The target is small ribosomal subunit protein bS6 from Deferribacterales.

Target sequence: MRVYETLFIVKPDLSQEDANKVFEQFKELIVKHNGKILHEEVWGKKTLAYKIQKFSEGYYFLINFEAEADFPKELERRFRLNESVIRFIVIKIDGKKFKLRNQPKKEETTPEEPKETVEEAKNEE

Starting nanobody, numbered sequentially rather than by an antibody scheme: EVQLVESGGGVVQPGGSLRLSCAASGFTLSDSMVYWYRQAAGIERELIASIAYGGIIMYVDSVKGRFTISRDNSENTMYLQMNSLRAEDTGLYYCAAREPGQYPRGGKYPPGYWGQGTLVTVSS

All structures and outcomes here are computed rather than measured, and each change in binding reflects how a structure prediction model scores the interface.

Q: The binder's Y113, in CDR3, only grazes target R101. What does Y to D at position 113 do?

A: It is predicted to impair binding, so the starting design remains the baseline. The variant cannot be placed reliably on the target, which leaves the cause unclear. A negative charge near a target arginine is evidently no guarantee of a gain.

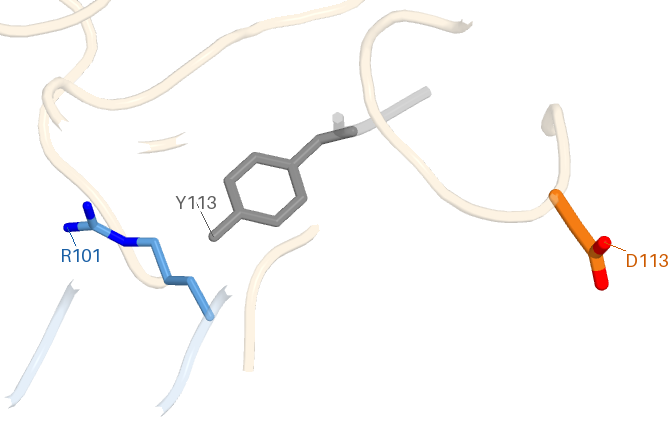
Y to D at position 113, overlaid on the earlier pose near target R101, with the old side chain gray, the new one orange and target residues blue. Dashes in these pictures mark polar contacts in a single prediction; the text counts only contacts that most of the models share.

Q: In CDR3, Y103 rests against target H39, F98 and N102, and its backbone hydrogen-bonds to N102. How does Y to I at position 103 fare?

A: Predicted affinity is higher, and this variant becomes the baseline. Isoleucine keeps all those contacts, although the binder shifts and its R98 loses a salt bridge to target E5. The site seems to need no aromatic ring, and a compact hydrophobic side chain may fit it more comfortably.

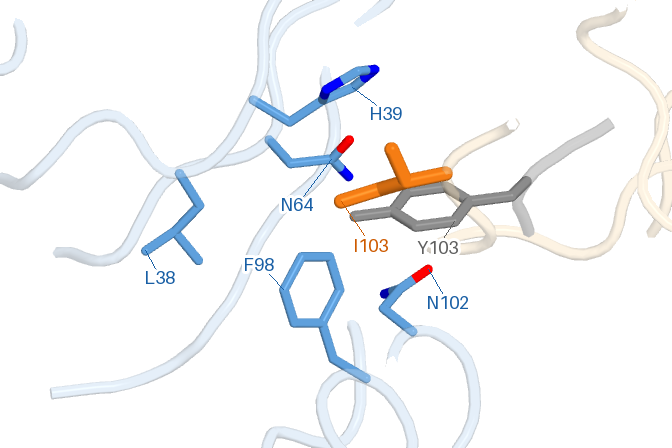
Y to I at position 103, with target H39, F98 and N102.

Q: The backbone of G101 in CDR3 hydrogen-bonds to target E5 and N102. What follows from G to N at position 101?

A: Predicted binding is far weaker, and glycine stays. No dependable pose emerges. Glycine can approach a surface closely and adopt backbone angles that are difficult for other residues, so adding a side chain may prevent the loop from making these bonds.

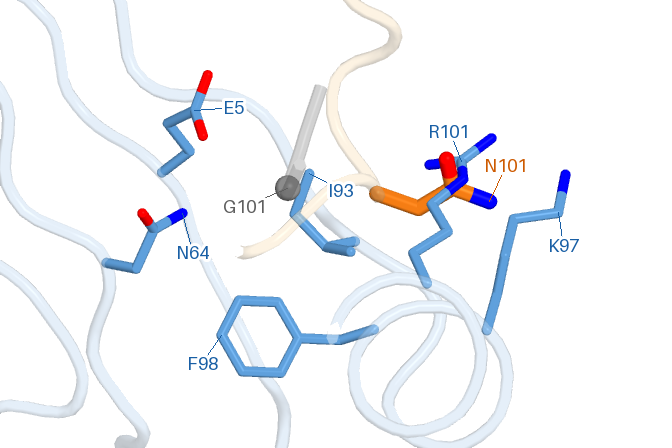
G to N at position 101, overlaid on the earlier pose among target E5, N64, F98 and R101.

Q: I56 in CDR2 lies against target I9, Y60 and R87. What is the effect of I to V at position 56?

A: The variant is inferior by the score and is set aside. In a shifted pose, valine still meets I9 and R87 but no longer Y60. Being one carbon smaller, it probably covers less of this patch.

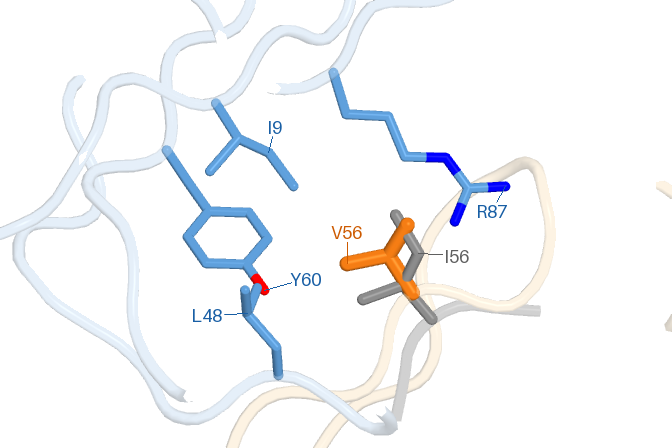
I to V at position 56, with target I9, L48, Y60 and R87.

Q: P104 in CDR3 makes only light contact with target H39 and E41. What about P to H at position 104?

A: This edit is predicted to diminish binding sharply, so the baseline is unchanged. The modelled pose is too uncertain to show new contacts. Proline restricts the backbone, and its value here may lie in shaping the loop beside binder I103.

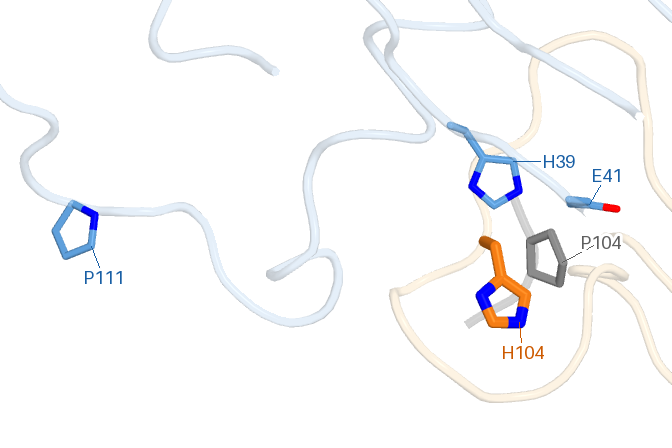
P to H at position 104, with target H39, E41 and P111.

Q: P100 in CDR3 forms a backbone hydrogen bond to target R101. How does P to W at position 100 turn out?

A: Predicted affinity is much lower, and proline is retained. The variant has no trustworthy placement. Tryptophan both frees the backbone and adds a large ring, and either change could disturb a stretch of loop that runs close to the target.

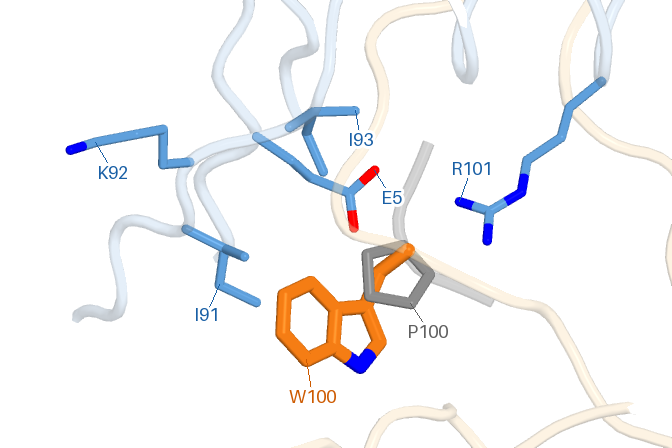
P to W at position 100, overlaid on the earlier pose near target I91, I93 and R101.

Q: Binder I103 contacts target H39, F98 and N102, with a backbone hydrogen bond to N102. What happens with I to T at position 103?

A: Predicted binding is weaker, so isoleucine stays. As the pose adjusts, threonine keeps the backbone bond and adds another hydrogen bond to N102, but loses F98. Both tyrosine and isoleucine reach that ring, which suggests that nonpolar contact there is worth more than the added polar bond.

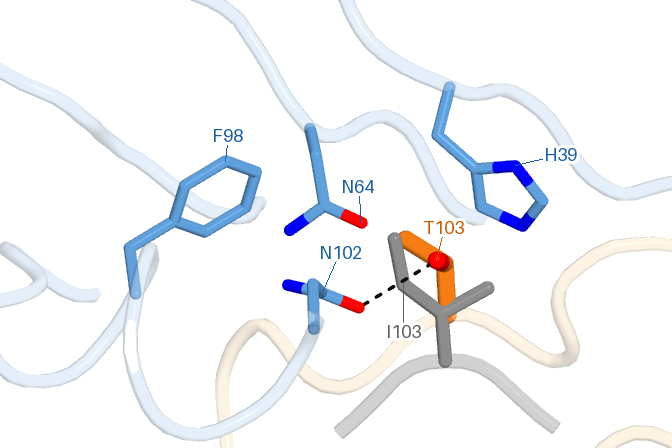
I to T at position 103, with target H39, N64, F98 and N102.

Q: P110 in CDR3 has no consistent contact with the target. What does P to L at position 110 bring?

A: It is predicted to boost binding and enters the baseline. Leucine itself only brushes target P114, but the binder resettles: its P100 meets target I91, while its Y109 lies against target W43 and hydrogen-bonds to the backbone of target V42. The benefit is probably indirect, coming from better placement of other CDR3 residues.

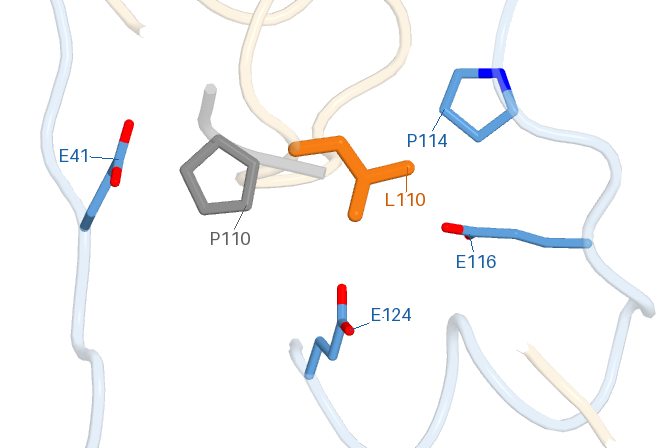
P to L at position 110, with target E41, P114 and E116.

Q: Binder Y109 now sits against target E41 and W43 and hydrogen-bonds to the V42 backbone. How does Y to F at position 109 compare?

A: It is far inferior by the score and is dropped. Phenylalanine keeps only the E41 contact. In the altered pose, binder R98 gains a salt bridge to target E5 and contact with L62, without making up the loss. The tyrosine hydroxyl likely anchors the ring where it can also meet W43.

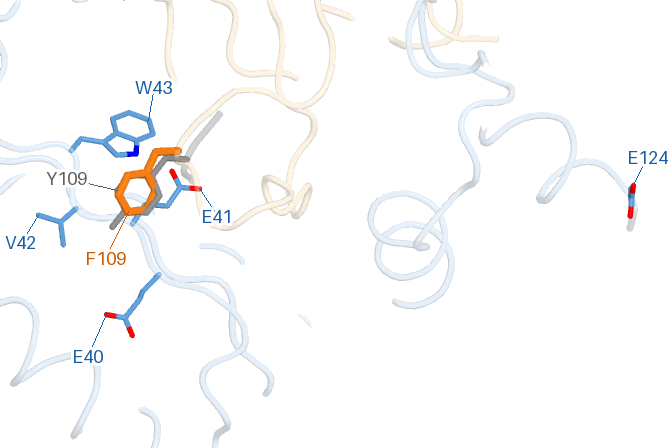
Y to F at position 109, with target E41, V42 and W43.

Q: Binder L110 just reaches target P114. What results from L to K at position 110?

A: Predicted affinity is far lower, and leucine remains. Lysine skims target E116 and the binder moves. Its E99 gains a salt bridge to target K97 and its Y109 meets target K46, but binder Y53, M58 and P104 lose their packing against target E5, K46 and H39, respectively. The new charge may favor a pose that fits less well overall.

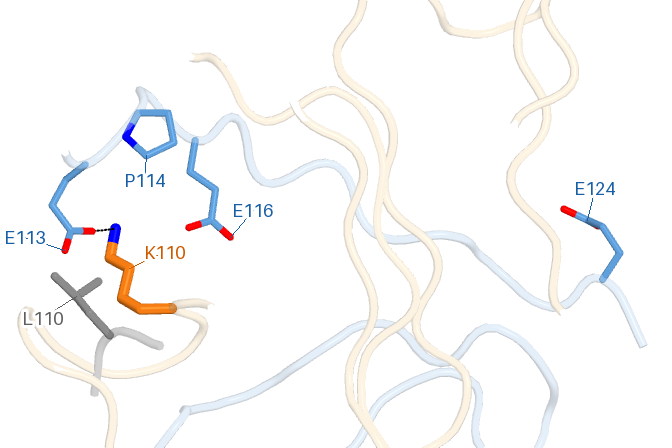
L to K at position 110, with target E113, P114, E116 and E124.

Q: Q102 in CDR3 leans on target R101. What does Q to M at position 102 change?

A: It is predicted to impair binding greatly, so glutamine is kept. Methionine leaves R101 and makes only glancing contact with target N102, while binder P104 loses target H39 as the pose shifts. A polar amide may suit the surroundings of the arginine better than a hydrophobic chain of similar length.

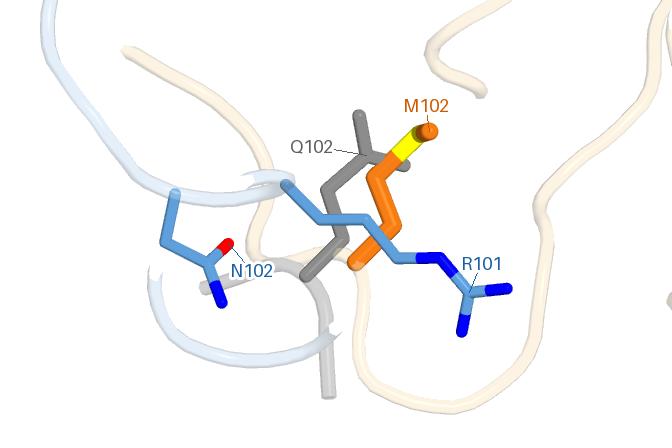
Q to M at position 102, with target R101 and N102.

Q: Binder Y109 spans target E41, W43 and the backbone of V42. How does Y to S at position 109 perform?

A: Predicted binding is much weaker, and tyrosine stays. The binder shifts, leaving serine in faint contact with E41 alone. Serine offers a hydroxyl but is presumably too short to deliver it. Taken with the phenylalanine variant, this suggests that the position needs the ring and the hydroxyl together.

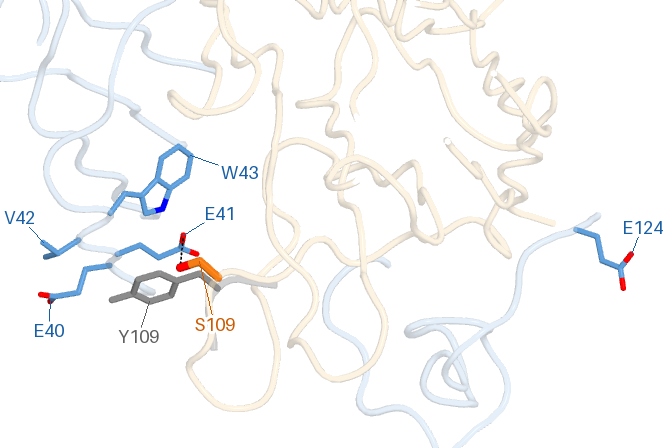
Y to S at position 109, with target E41, V42 and W43.

Q: M33 in CDR1 presses against target W43. What comes of M to V at position 33?

A: The edit is predicted to diminish binding severely and is discarded. There is no reliable pose to inspect. Methionine is long and flexible and can mold itself to an aromatic ring, whereas short, branched valine may be unable to reach it.

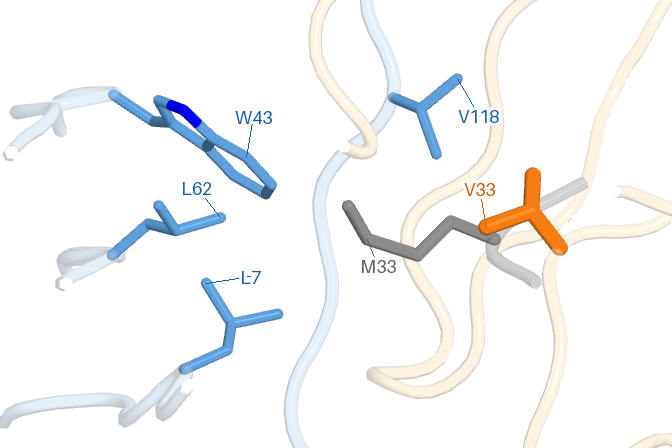
M to V at position 33, with target L7, W43 and L62.

Q: G112 in CDR3 makes no lasting contact with the target. What about G to F at position 112?

A: By the score this variant is greatly inferior, so the baseline holds. Its placement is uncertain, and contacts do not explain the result. The base of the loop may need the flexibility of glycine or lack room for a ring.

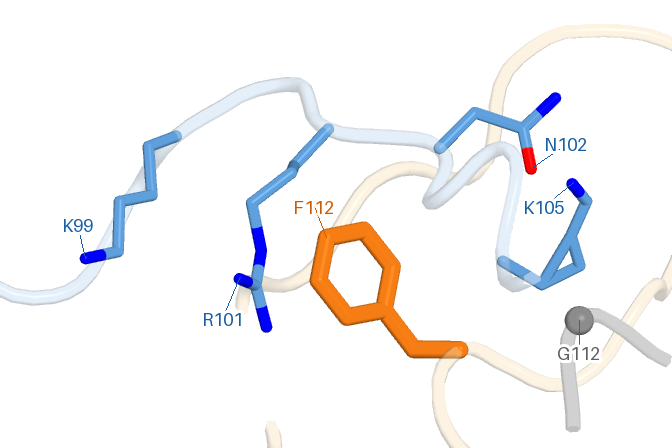
G to F at position 112, with target K99, R101, N102 and K105.

Q: A52 in CDR2 lightly touches target L7. What is the result of A to W at position 52?

A: It is predicted to improve binding, and the variant becomes the baseline. Tryptophan settles against target W43, K46 and Y60, while binder M58 gives up K46 in the adjusted pose. The large ring probably fills space that alanine leaves empty, with two aromatic side chains and the hydrocarbon stem of a lysine as suitable partners.

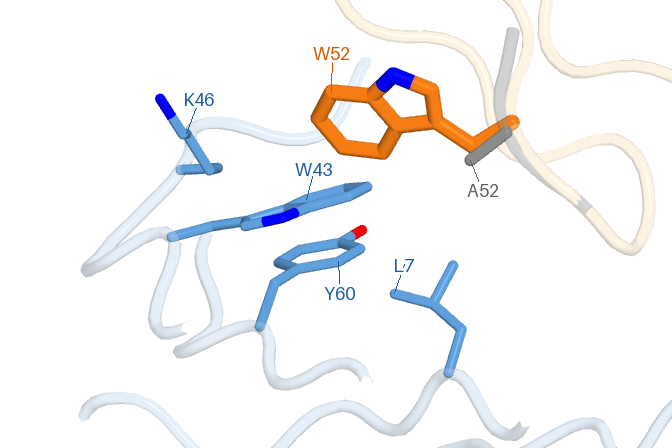
A to W at position 52, with target L7, W43, K46 and Y60.

Q: In this baseline, binder I56 contacts target Y60 and R87. How does I to T at position 56 fare?

A: Predicted affinity is lower, so isoleucine is retained. The pose shifts, and threonine hydrogen-bonds to R87 but no longer packs against either residue. As with valine, a smaller side chain loses Y60, which points to hydrophobic reach as the useful property here.

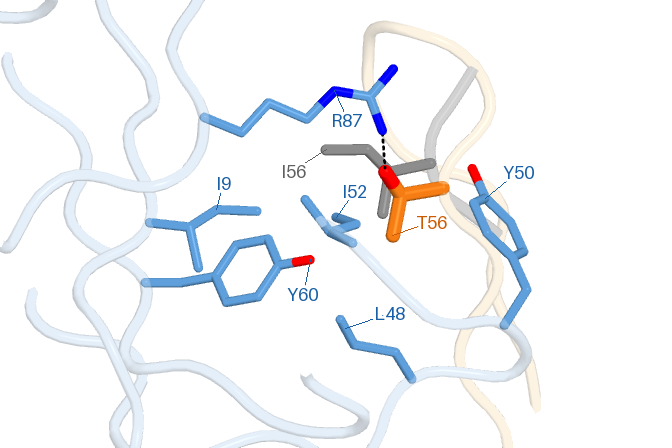
I to T at position 56, with target I9, Y60 and R87.

Q: R105 in CDR3 makes marginal contact with target N102 and K105. What does R to P at position 105 do?

A: Predicted binding is weaker, and arginine stays. The binder moves, and proline finds no regular partner on the target. The lost contacts seem too faint to explain much, so the constraint that proline places on the backbone may be responsible.

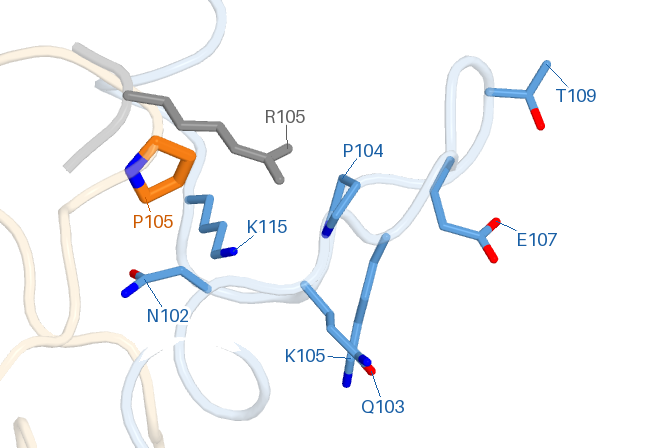
R to P at position 105, with target N102, K105 and E107.

Q: Which design is best overall?

A: The last baseline, which combines A to W at position 52, Y to I at position 103 and P to L at position 110. Its predicted binding is far stronger than that of the starting nanobody, and its interface is modelled with confidence.

Final sequence: EVQLVESGGGVVQPGGSLRLSCAASGFTLSDSMVYWYRQAAGIERELIASIWYGGIIMYVDSVKGRFTISRDNSENTMYLQMNSLRAEDTGLYYCAAREPGQIPRGGKYLPGYWGQGTLVTVSS

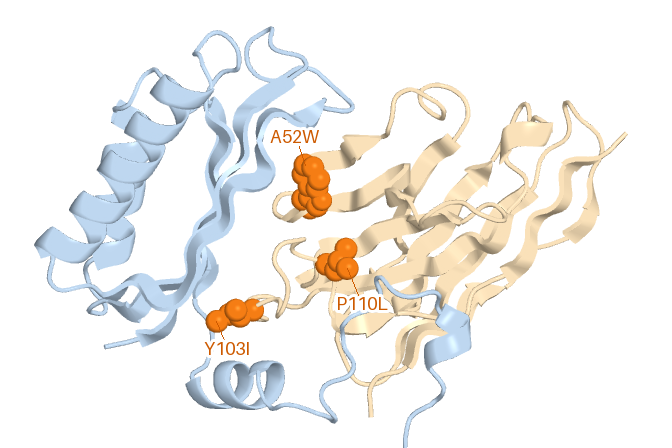
The whole final complex, with the target pale blue, the binder pale orange and the side chains that differ from the start as orange spheres.

Q: What does this target want from a binder?

A: The predictions favor surrounding target W43 with long or aromatic side chains: methionine at binder position 33, tryptophan at 52 and tyrosine at 109, which also bonds to the target backbone. They favor isoleucine at 56, against target Y60 and R87, and at 103, against target H39 and F98. Leucine is preferred to proline or lysine at 110, apparently for its effect on the pose.

Polar contacts complete the modelled interface. Binder P100, G101 and I103 make backbone hydrogen bonds among target E5, R101 and N102, with binder Q102 resting on R101. Binder Y53, G54 and I57 hydrogen-bond to target E5, R87 and A49, respectively, and binder R98 and E99 form salt bridges with target E41 and R101, though no variant tests these five positions.

The predictions argue against shortening the hydrophobic side chains at binder positions 33 and 56, or trading packing for a threonine hydrogen bond at 56 or 103. They also favor keeping P100, G101, P104 and G112, which probably shape CDR3, along with R105 and Y113: a residue with little target contact is not necessarily free to change.